Side-chain substitutions in a nanobody directed against a Turicibacter cupin

The target is a cupin from Turicibacter, possibly one domain of a larger protein. The site consists of β-strands and adjoining loops, where hydrophobic side chains lie among polar ones. The binder is a 120-residue nanobody.

Target sequence: MSEQNQFYKLKSLNEAQRVIASNSKFRTVYFKFDVGRGLPKHSHNGYATIYVIKGEIGMSFSDGQSYELLTGDFLSFDARVEHDVLATLESEILVTISESLD

Starting nanobody: QVQLQESGGGSVQAGGSLRLSCVASGSGFRFYVMDWYRQAPGKQRELVAGIFGDGRAYYGDFVKGRFTISRDNAKNTVYLQMDSLKPEDTAVYYCAAHHILTLSRDGAYWGHGTQVTVSS

Modelled complex:
Amino acid sequence: MSEQNQFYKLKSLNEAQRVIASNSKFRTVYFKFDVGRGLPKHSHNGYATIYVIKGEIGMSFSDGQSYELLTGDFLSFDARVEHDVLATLESEILVTISESLD
Amino acid sequence: QVQLQESGGGSVQAGGSLRLSCVASGSGFRFYVMDWYRQAPGKQRELVAGIFGDGRAYYGDFVKGRFTISRDNAKNTVYLQMDSLKPEDTAVYYCAAHHILTLSRDGAYWGHGTQVTVSS
């Protein structure tokens, strides 16, 4: 079984959620959130990145760290630390997660 | 905290059809990838089909177009339409849910399973 390369113009998406890539090594998901919406508290046994295509989000981690990310900002983080994402403006984000650690 | 309840299993003659349903409790259903797995006696559990919150589906190789997965996010329900059933499809079918931002089953929730029996 082989996967075709997949091309996306992210700025053309008009969906609340879209799986951009998914395989045994990583997954990338696009999300669009209205103000006050986001990703409820969760964790993943691996590493992740978040990129803000447009808007403004806040991230809170259970170890007390927090970040404000604006359009164009990128954060690489340890997803094992429980965290949430909250859109403070209408926002579009791209989240990539790694495969689980052993 | 997702609880899953399967239904729709039963006995059918080869060539027949069955439709399985799985209802999820809890909030945030759209953030869960929903899967169907099956396990026949003496065999390892194998992926039948899965579906992302956006409706994109994927299938195990053995399905060969005979099964269709779908979901209704308003009803917190995932379905498996099984057509052209064969005796080798006899198994317990399990519904599973894992958060879209995970890649392993370590954090997955599982239903109790529903028996599908296909007689020749």

Residues are numbered sequentially along each chain, not by an antibody scheme, and substitutions are always in the nanobody. All structures and outcomes here are computed predictions, not experimental measurements. Each mutant is made from, and compared with, the best design so far.

Mutant 1. Leucine replaces Phe52 in CDR2, which rests on target Val19, and phenylalanine replaces Leu103 in CDR3, which lies against target Phe26, Arg27, Ile97 and Glu99. The pair is predicted to be deleterious. Leu52 only grazes Val19, whereas Phe103 keeps the leucine's partners and adds target His44. Poorer packing at 52 may be responsible, but the substitutions are not separated.

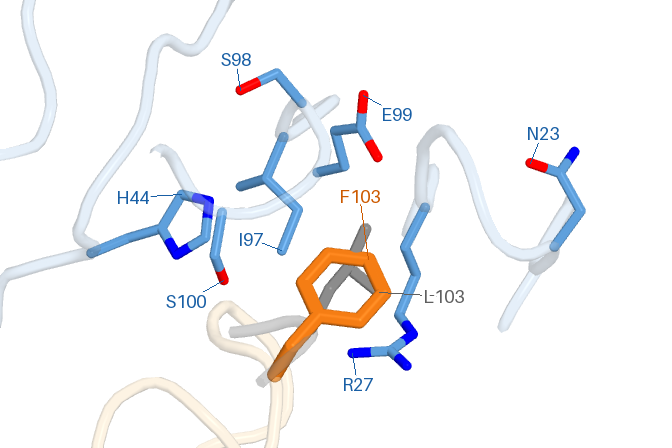
Phenylalanine (new, orange) in place of Leu103 (old, gray), with target residues in blue, including Arg27, His44 and Ile97. These views use one predicted model apiece and draw its polar contacts as dashes; the text follows the consensus of the predictions, so the two can differ.

Mutant 2. Alanine takes the place of CDR2 Gly53, which just brushes target Gln17. The change is predicted to be neutral. The contact remains marginal, so the added methyl group apparently finds little to grip.

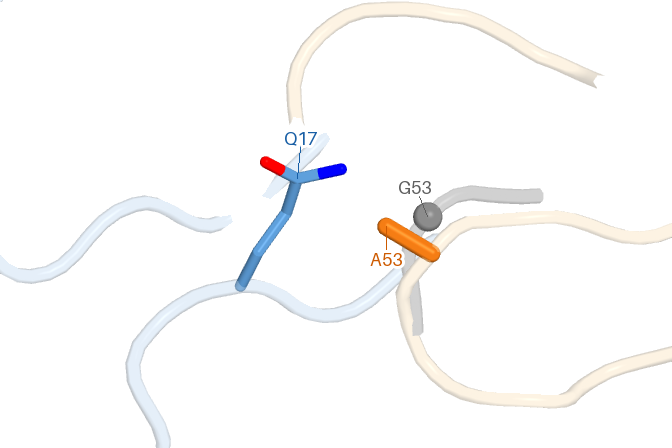
Alanine in place of Gly53, beside target Gln17.

Mutant 3. Glycine replaces Leu103, removing the side chain that meets target Phe26, Arg27, Ile97 and Glu99. This is predicted to destabilize the complex. No reliable binding arrangement emerges, probably because hydrophobic packing is lost and the loop becomes more flexible.

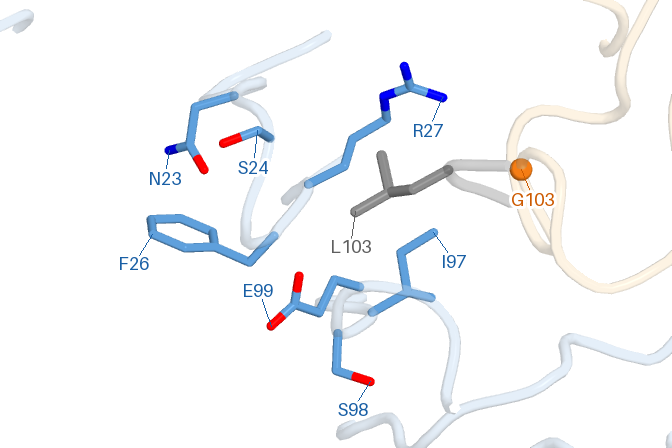
Glycine in place of Leu103, overlaid on the earlier pose, with target Phe26, Arg27 and Ile97.

Mutant 4. Valine alone is substituted for Phe52, the ring against target Val19. It is predicted to be severely damaging, and the nanobody cannot be placed with confidence. A short, branched side chain probably cannot span the distance that the ring covers.

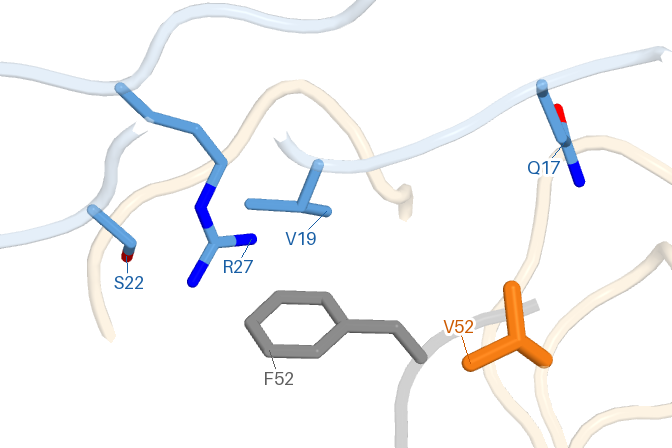
Valine in place of Phe52, near target Val19, Ser22 and Arg27.

Mutant 5. Arginine replaces CDR3 Thr102, whose backbone hydrogen-bonds to target Arg27. The substitution is predicted to be tolerated. The bond persists, although neighboring Leu101 loses contact with target Val29. A main-chain interaction plausibly leaves some freedom in the choice of side chain.

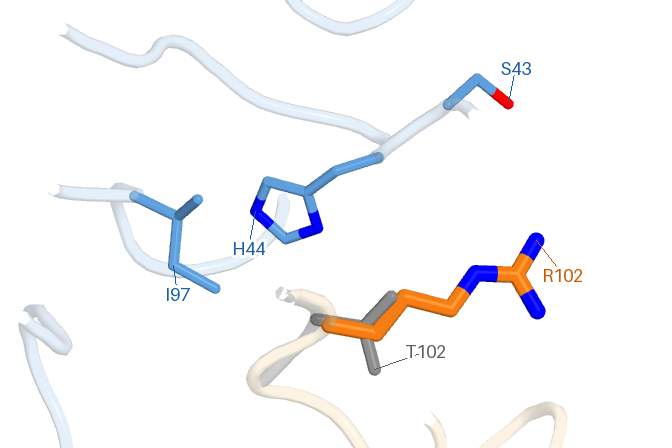
Arginine in place of Thr102, near target Ser43, His44 and Ile97.

Mutant 6. Valine in place of Phe52, the partner of target Val19, is combined with tyrosine in place of Leu101. This CDR3 leucine sits in a largely hydrophobic pocket formed by target Val29, Phe31, Leu39, His42, Val95 and Ile97. The mutant is predicted to be strongly deleterious and has no dependable pose. Val52 alone does similar harm, so the tyrosine's effect cannot be judged.

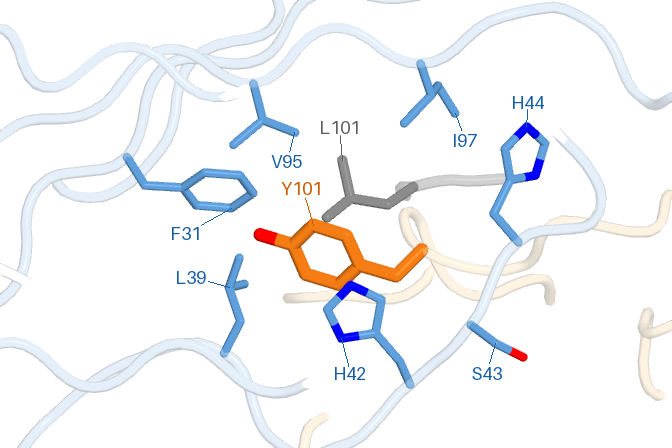
Tyrosine in place of Leu101, overlaid on the earlier pose, with target Phe31, Leu39, His42 and Val95.

Mutant 7. Tyrosine replaces CDR2 Arg56, which hydrogen-bonds to the backbone of target Val19 and lies near the like-charged target Arg18. Isoleucine also replaces the pocket residue Leu101. Together they are predicted to destabilize the complex greatly, leaving its geometry uncertain. The hydrogen bond may be lost, or a β-branched side chain may fit the pocket poorly.

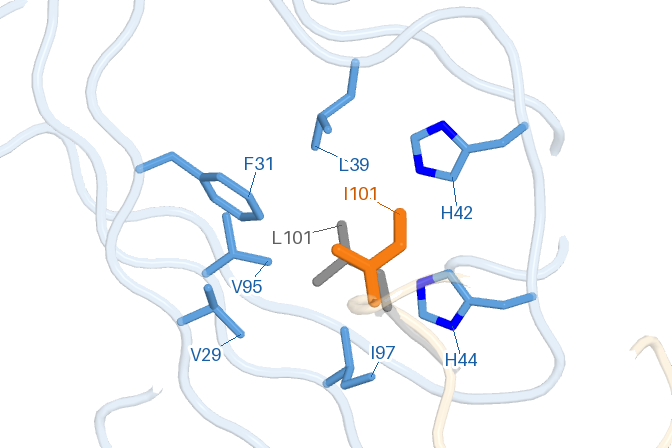
Isoleucine in place of Leu101, among target Val29, Phe31, Leu39 and Val95.

Mutant 8. Tryptophan is substituted for Phe52, next to target Val19. The predicted effect is neutral. The indole keeps that contact and extends to target Arg27. Set against the valine result, this suggests that the position needs a large side chain but gains little beyond phenylalanine.

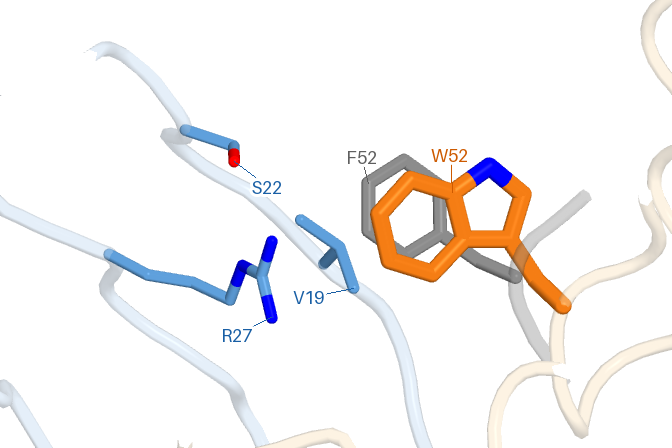
Tryptophan in place of Phe52, with target Val19, Ser22 and Arg27.

Mutant 9. In CDR3, leucine replaces His98, which lightly touches target Arg27, and alanine replaces Leu101 in the pocket. The combination is predicted to be highly damaging, and no trustworthy pose is obtained. An underfilled pocket is a likely cause, although the change at 98 may contribute.

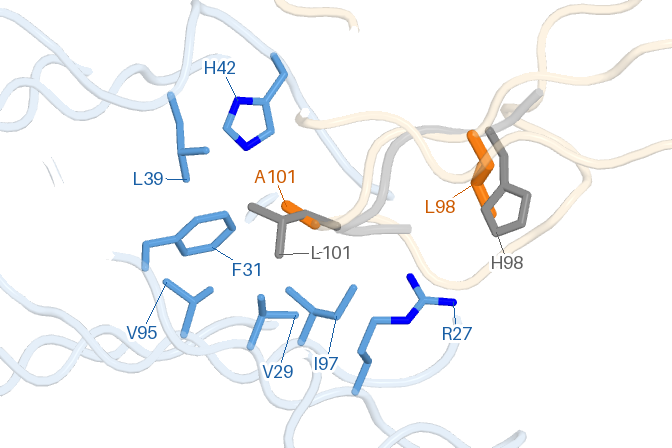
Alanine in place of Leu101 and leucine in place of His98, with target Arg27, Val29, Phe31 and Leu39.

Mutant 10. Phenylalanine replaces CDR3 Ile100, which lies against target Arg27 and Val29 and hydrogen-bonds to Arg27 through its backbone. This is predicted to be strongly deleterious. The complex is no longer confidently modelled, perhaps because the ring is too bulky for a position so close to the target strand.

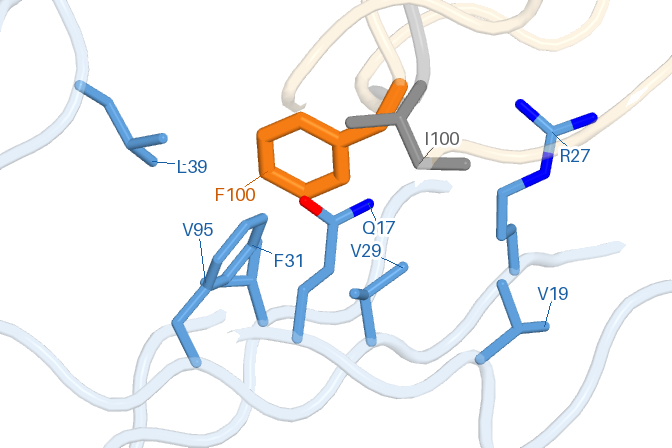
Phenylalanine in place of Ile100, among target Val19, Arg27, Val29 and Phe31.

Mutant 11. Valine replaces the same Ile100, beside target Arg27 and Val29. It is predicted to be tolerated. The backbone hydrogen bond survives, while the side-chain packing and the contact of nanobody His99 with target His42 drop away. Avoiding excess bulk seems to matter more here than filling all the space.

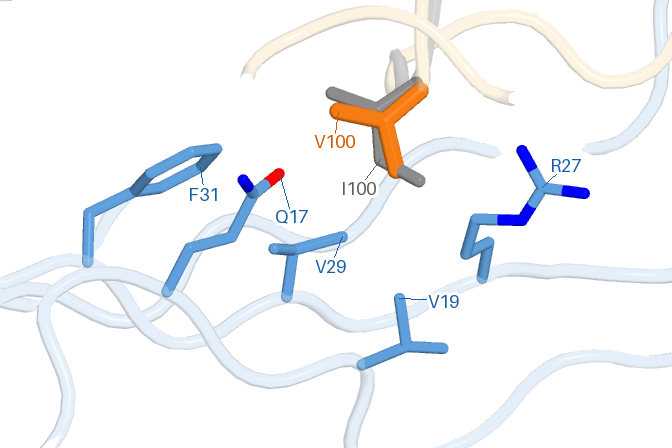
Valine in place of Ile100, near target Arg27 and Val29.

Mutant 12. Phenylalanine takes the place of CDR3 His99, which leans on target His42. The substitution is predicted to be beneficial and is carried forward. Phe99 contacts target Pro40 as well as His42, and its nonpolar face probably suits these rings better. Nanobody Arg56 also ceases to lie close to target Arg18.

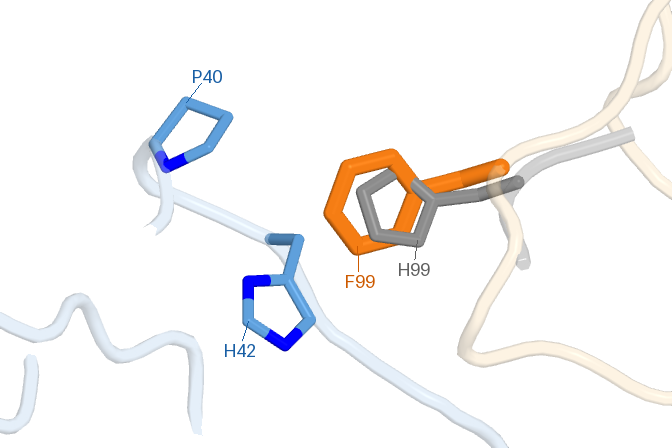
Phenylalanine in place of His99, with target Pro40 and His42.

Mutant 13. Leucines replace two CDR1 residues: Phe31, which nestles against target Phe31, Phe33, Leu39 and Pro40, and Val33, which skims target Arg27. The pair is predicted to be neutral. Leu31 loses target Phe33 but keeps the other partners, and Leu33 remains peripheral. A sizeable aliphatic group can apparently stand in for the ring.

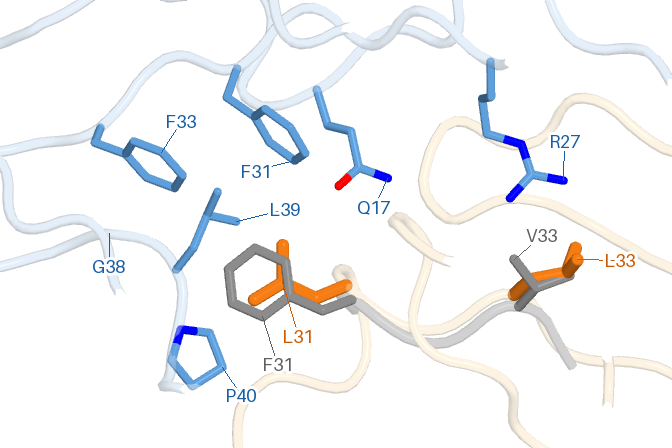
Leucines in place of nanobody Phe31 and Val33, with target Arg27, Phe31, Leu39 and Pro40.

Mutant 14. Serine replaces CDR1 Arg30, whose backbone hydrogen-bonds to target Gln17, and methionine replaces Leu103, against target Phe26, Arg27, Ile97 and Glu99. They are predicted to stabilize the complex, and both are retained. Ser30 keeps the hydrogen bond, while Met103 adds target His44 to the existing contacts. Methionine's flexible reach may help, but so may the removal of arginine, and neither is tested alone.

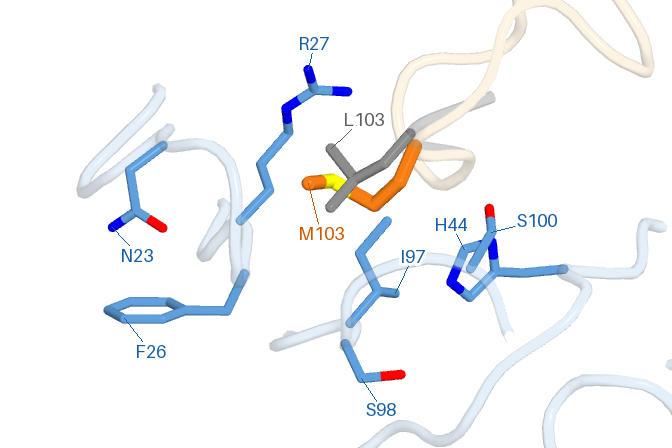
Methionine in place of Leu103, with target Phe26, Arg27, His44 and Ile97.

Mutant 15. Glutamine replaces Arg56, which at this stage touches target Val19 and hydrogen-bonds to its backbone. The change is predicted to be advantageous and joins the best design so far. Gln56 keeps the bond without the packing. Elsewhere, nanobody Phe52 reaches target Ser22, and nanobody Asp106 hydrogen-bonds to target His44. A smaller, uncharged donor may let the loops settle better. Charge relief is a less certain explanation, since the close approach to target Arg18 is already gone.

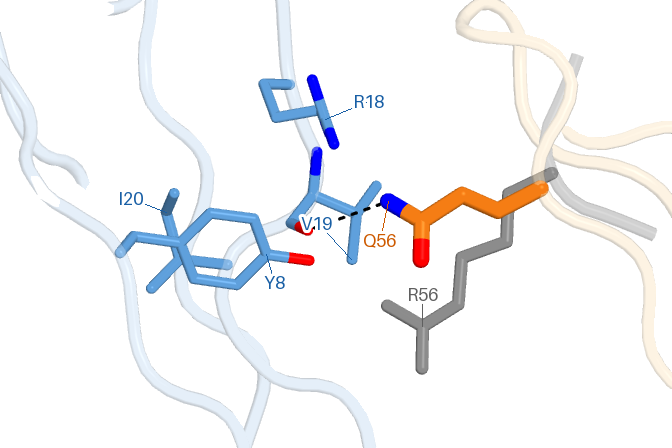
Glutamine in place of Arg56, near target Arg18 and Val19.

Mutant 16. Threonine replaces Phe99, the ring against target Pro40 and His42. This is predicted to be deleterious. Thr99 leaves both and merely brushes target Arg27. Nanobody Phe52 and Ile100 also lose contacts, although Met103 gains target Glu99. A small polar side chain probably cannot cover the surface that the ring does.

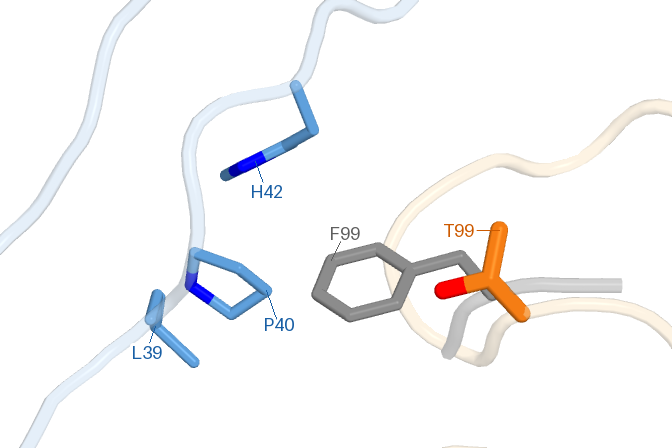
Threonine in place of Phe99, with target Leu39, Pro40 and His42.

Mutant 17. Valine replaces nanobody Phe31, in contact with target Phe31, Phe33, Leu39 and Pro40. It is predicted to destabilize the complex. Val31 makes only glancing contacts, and packing shifts around nanobody Phe52 and CDR3. Unlike leucine, valine appears too short to engage this hydrophobic patch.

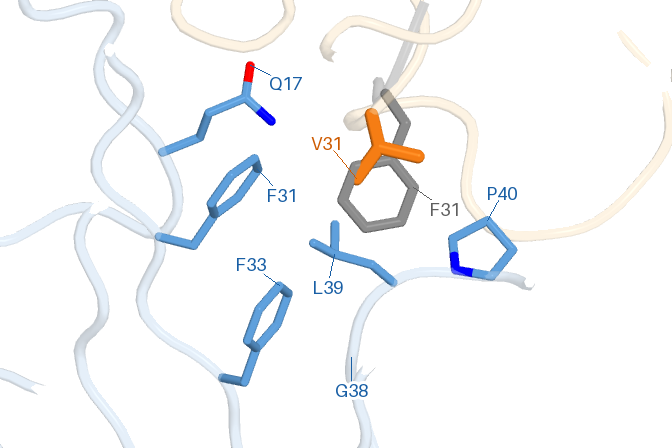
Valine in place of nanobody Phe31, with target Phe31, Phe33, Leu39 and Pro40.

Mutant 18. Glutamine replaces Phe52, now against target Val19, Ser22 and Arg27, and valine replaces Gln56, which hydrogen-bonds to the Val19 backbone. The pair is predicted to be severely damaging. Gln52 keeps only Val19, and Val56, whose side chain cannot hydrogen-bond, makes no consistent contact. Either loss could underlie the result.

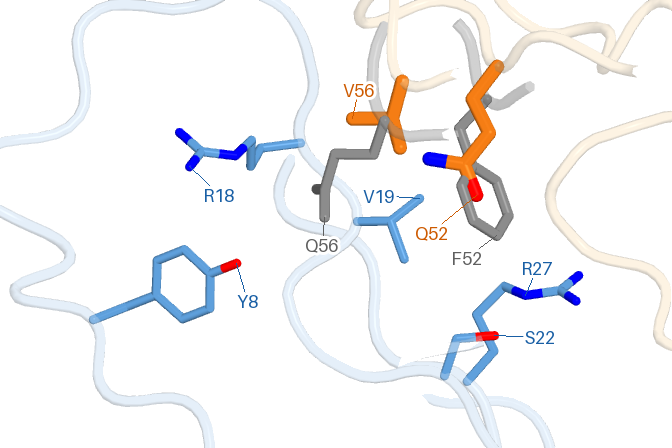
Glutamine in place of Phe52 and valine in place of Gln56, with target Arg18, Val19, Ser22 and Arg27.

The best design overall is mutant 15, which carries Ser30, Gln56, Phe99 and Met103. Its interface is confidently modelled, and it is predicted to be far better than the starting nanobody.

Final nanobody: QVQLQESGGGSVQAGGSLRLSCVASGSGFSFYVMDWYRQAPGKQRELVAGIFGDGQAYYGDFVKGRFTISRDNAKNTVYLQMDSLKPEDTAVYYCAAHFILTMSRDGAYWGHGTQVTVSS

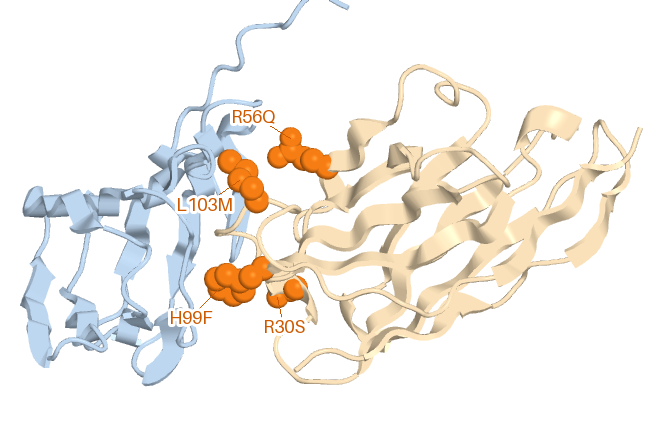
The final complex, with the target pale blue, the nanobody pale orange and side chains that differ from the start as orange spheres.

The predictions favor a hydrophobic center built on CDR3. Nanobody Leu101 fills the pocket around target Val29, Leu39 and Val95 and is best kept, although its replacements are tested only alongside other changes. Position 100 suits isoleucine or valine, position 99 phenylalanine against target Pro40 and His42, and position 103 a long hydrophobic side chain, with methionine favored in combination with Ser30. On the flanks, position 31 needs phenylalanine or leucine, and position 52 a large aromatic residue over target Val19.

Among polar contacts, the predictions favor glutamine at 56, bonded to the target Val19 backbone. The final model also has main-chain hydrogen bonds from nanobody residue 30 to target Gln17 and from 100 and 102 to target Arg27, while nanobody Asp106 bonds to target His44 and Ser100. The changes to avoid are short side chains at nanobody positions 31, 52, 99 and 103, and a bulky ring at 100.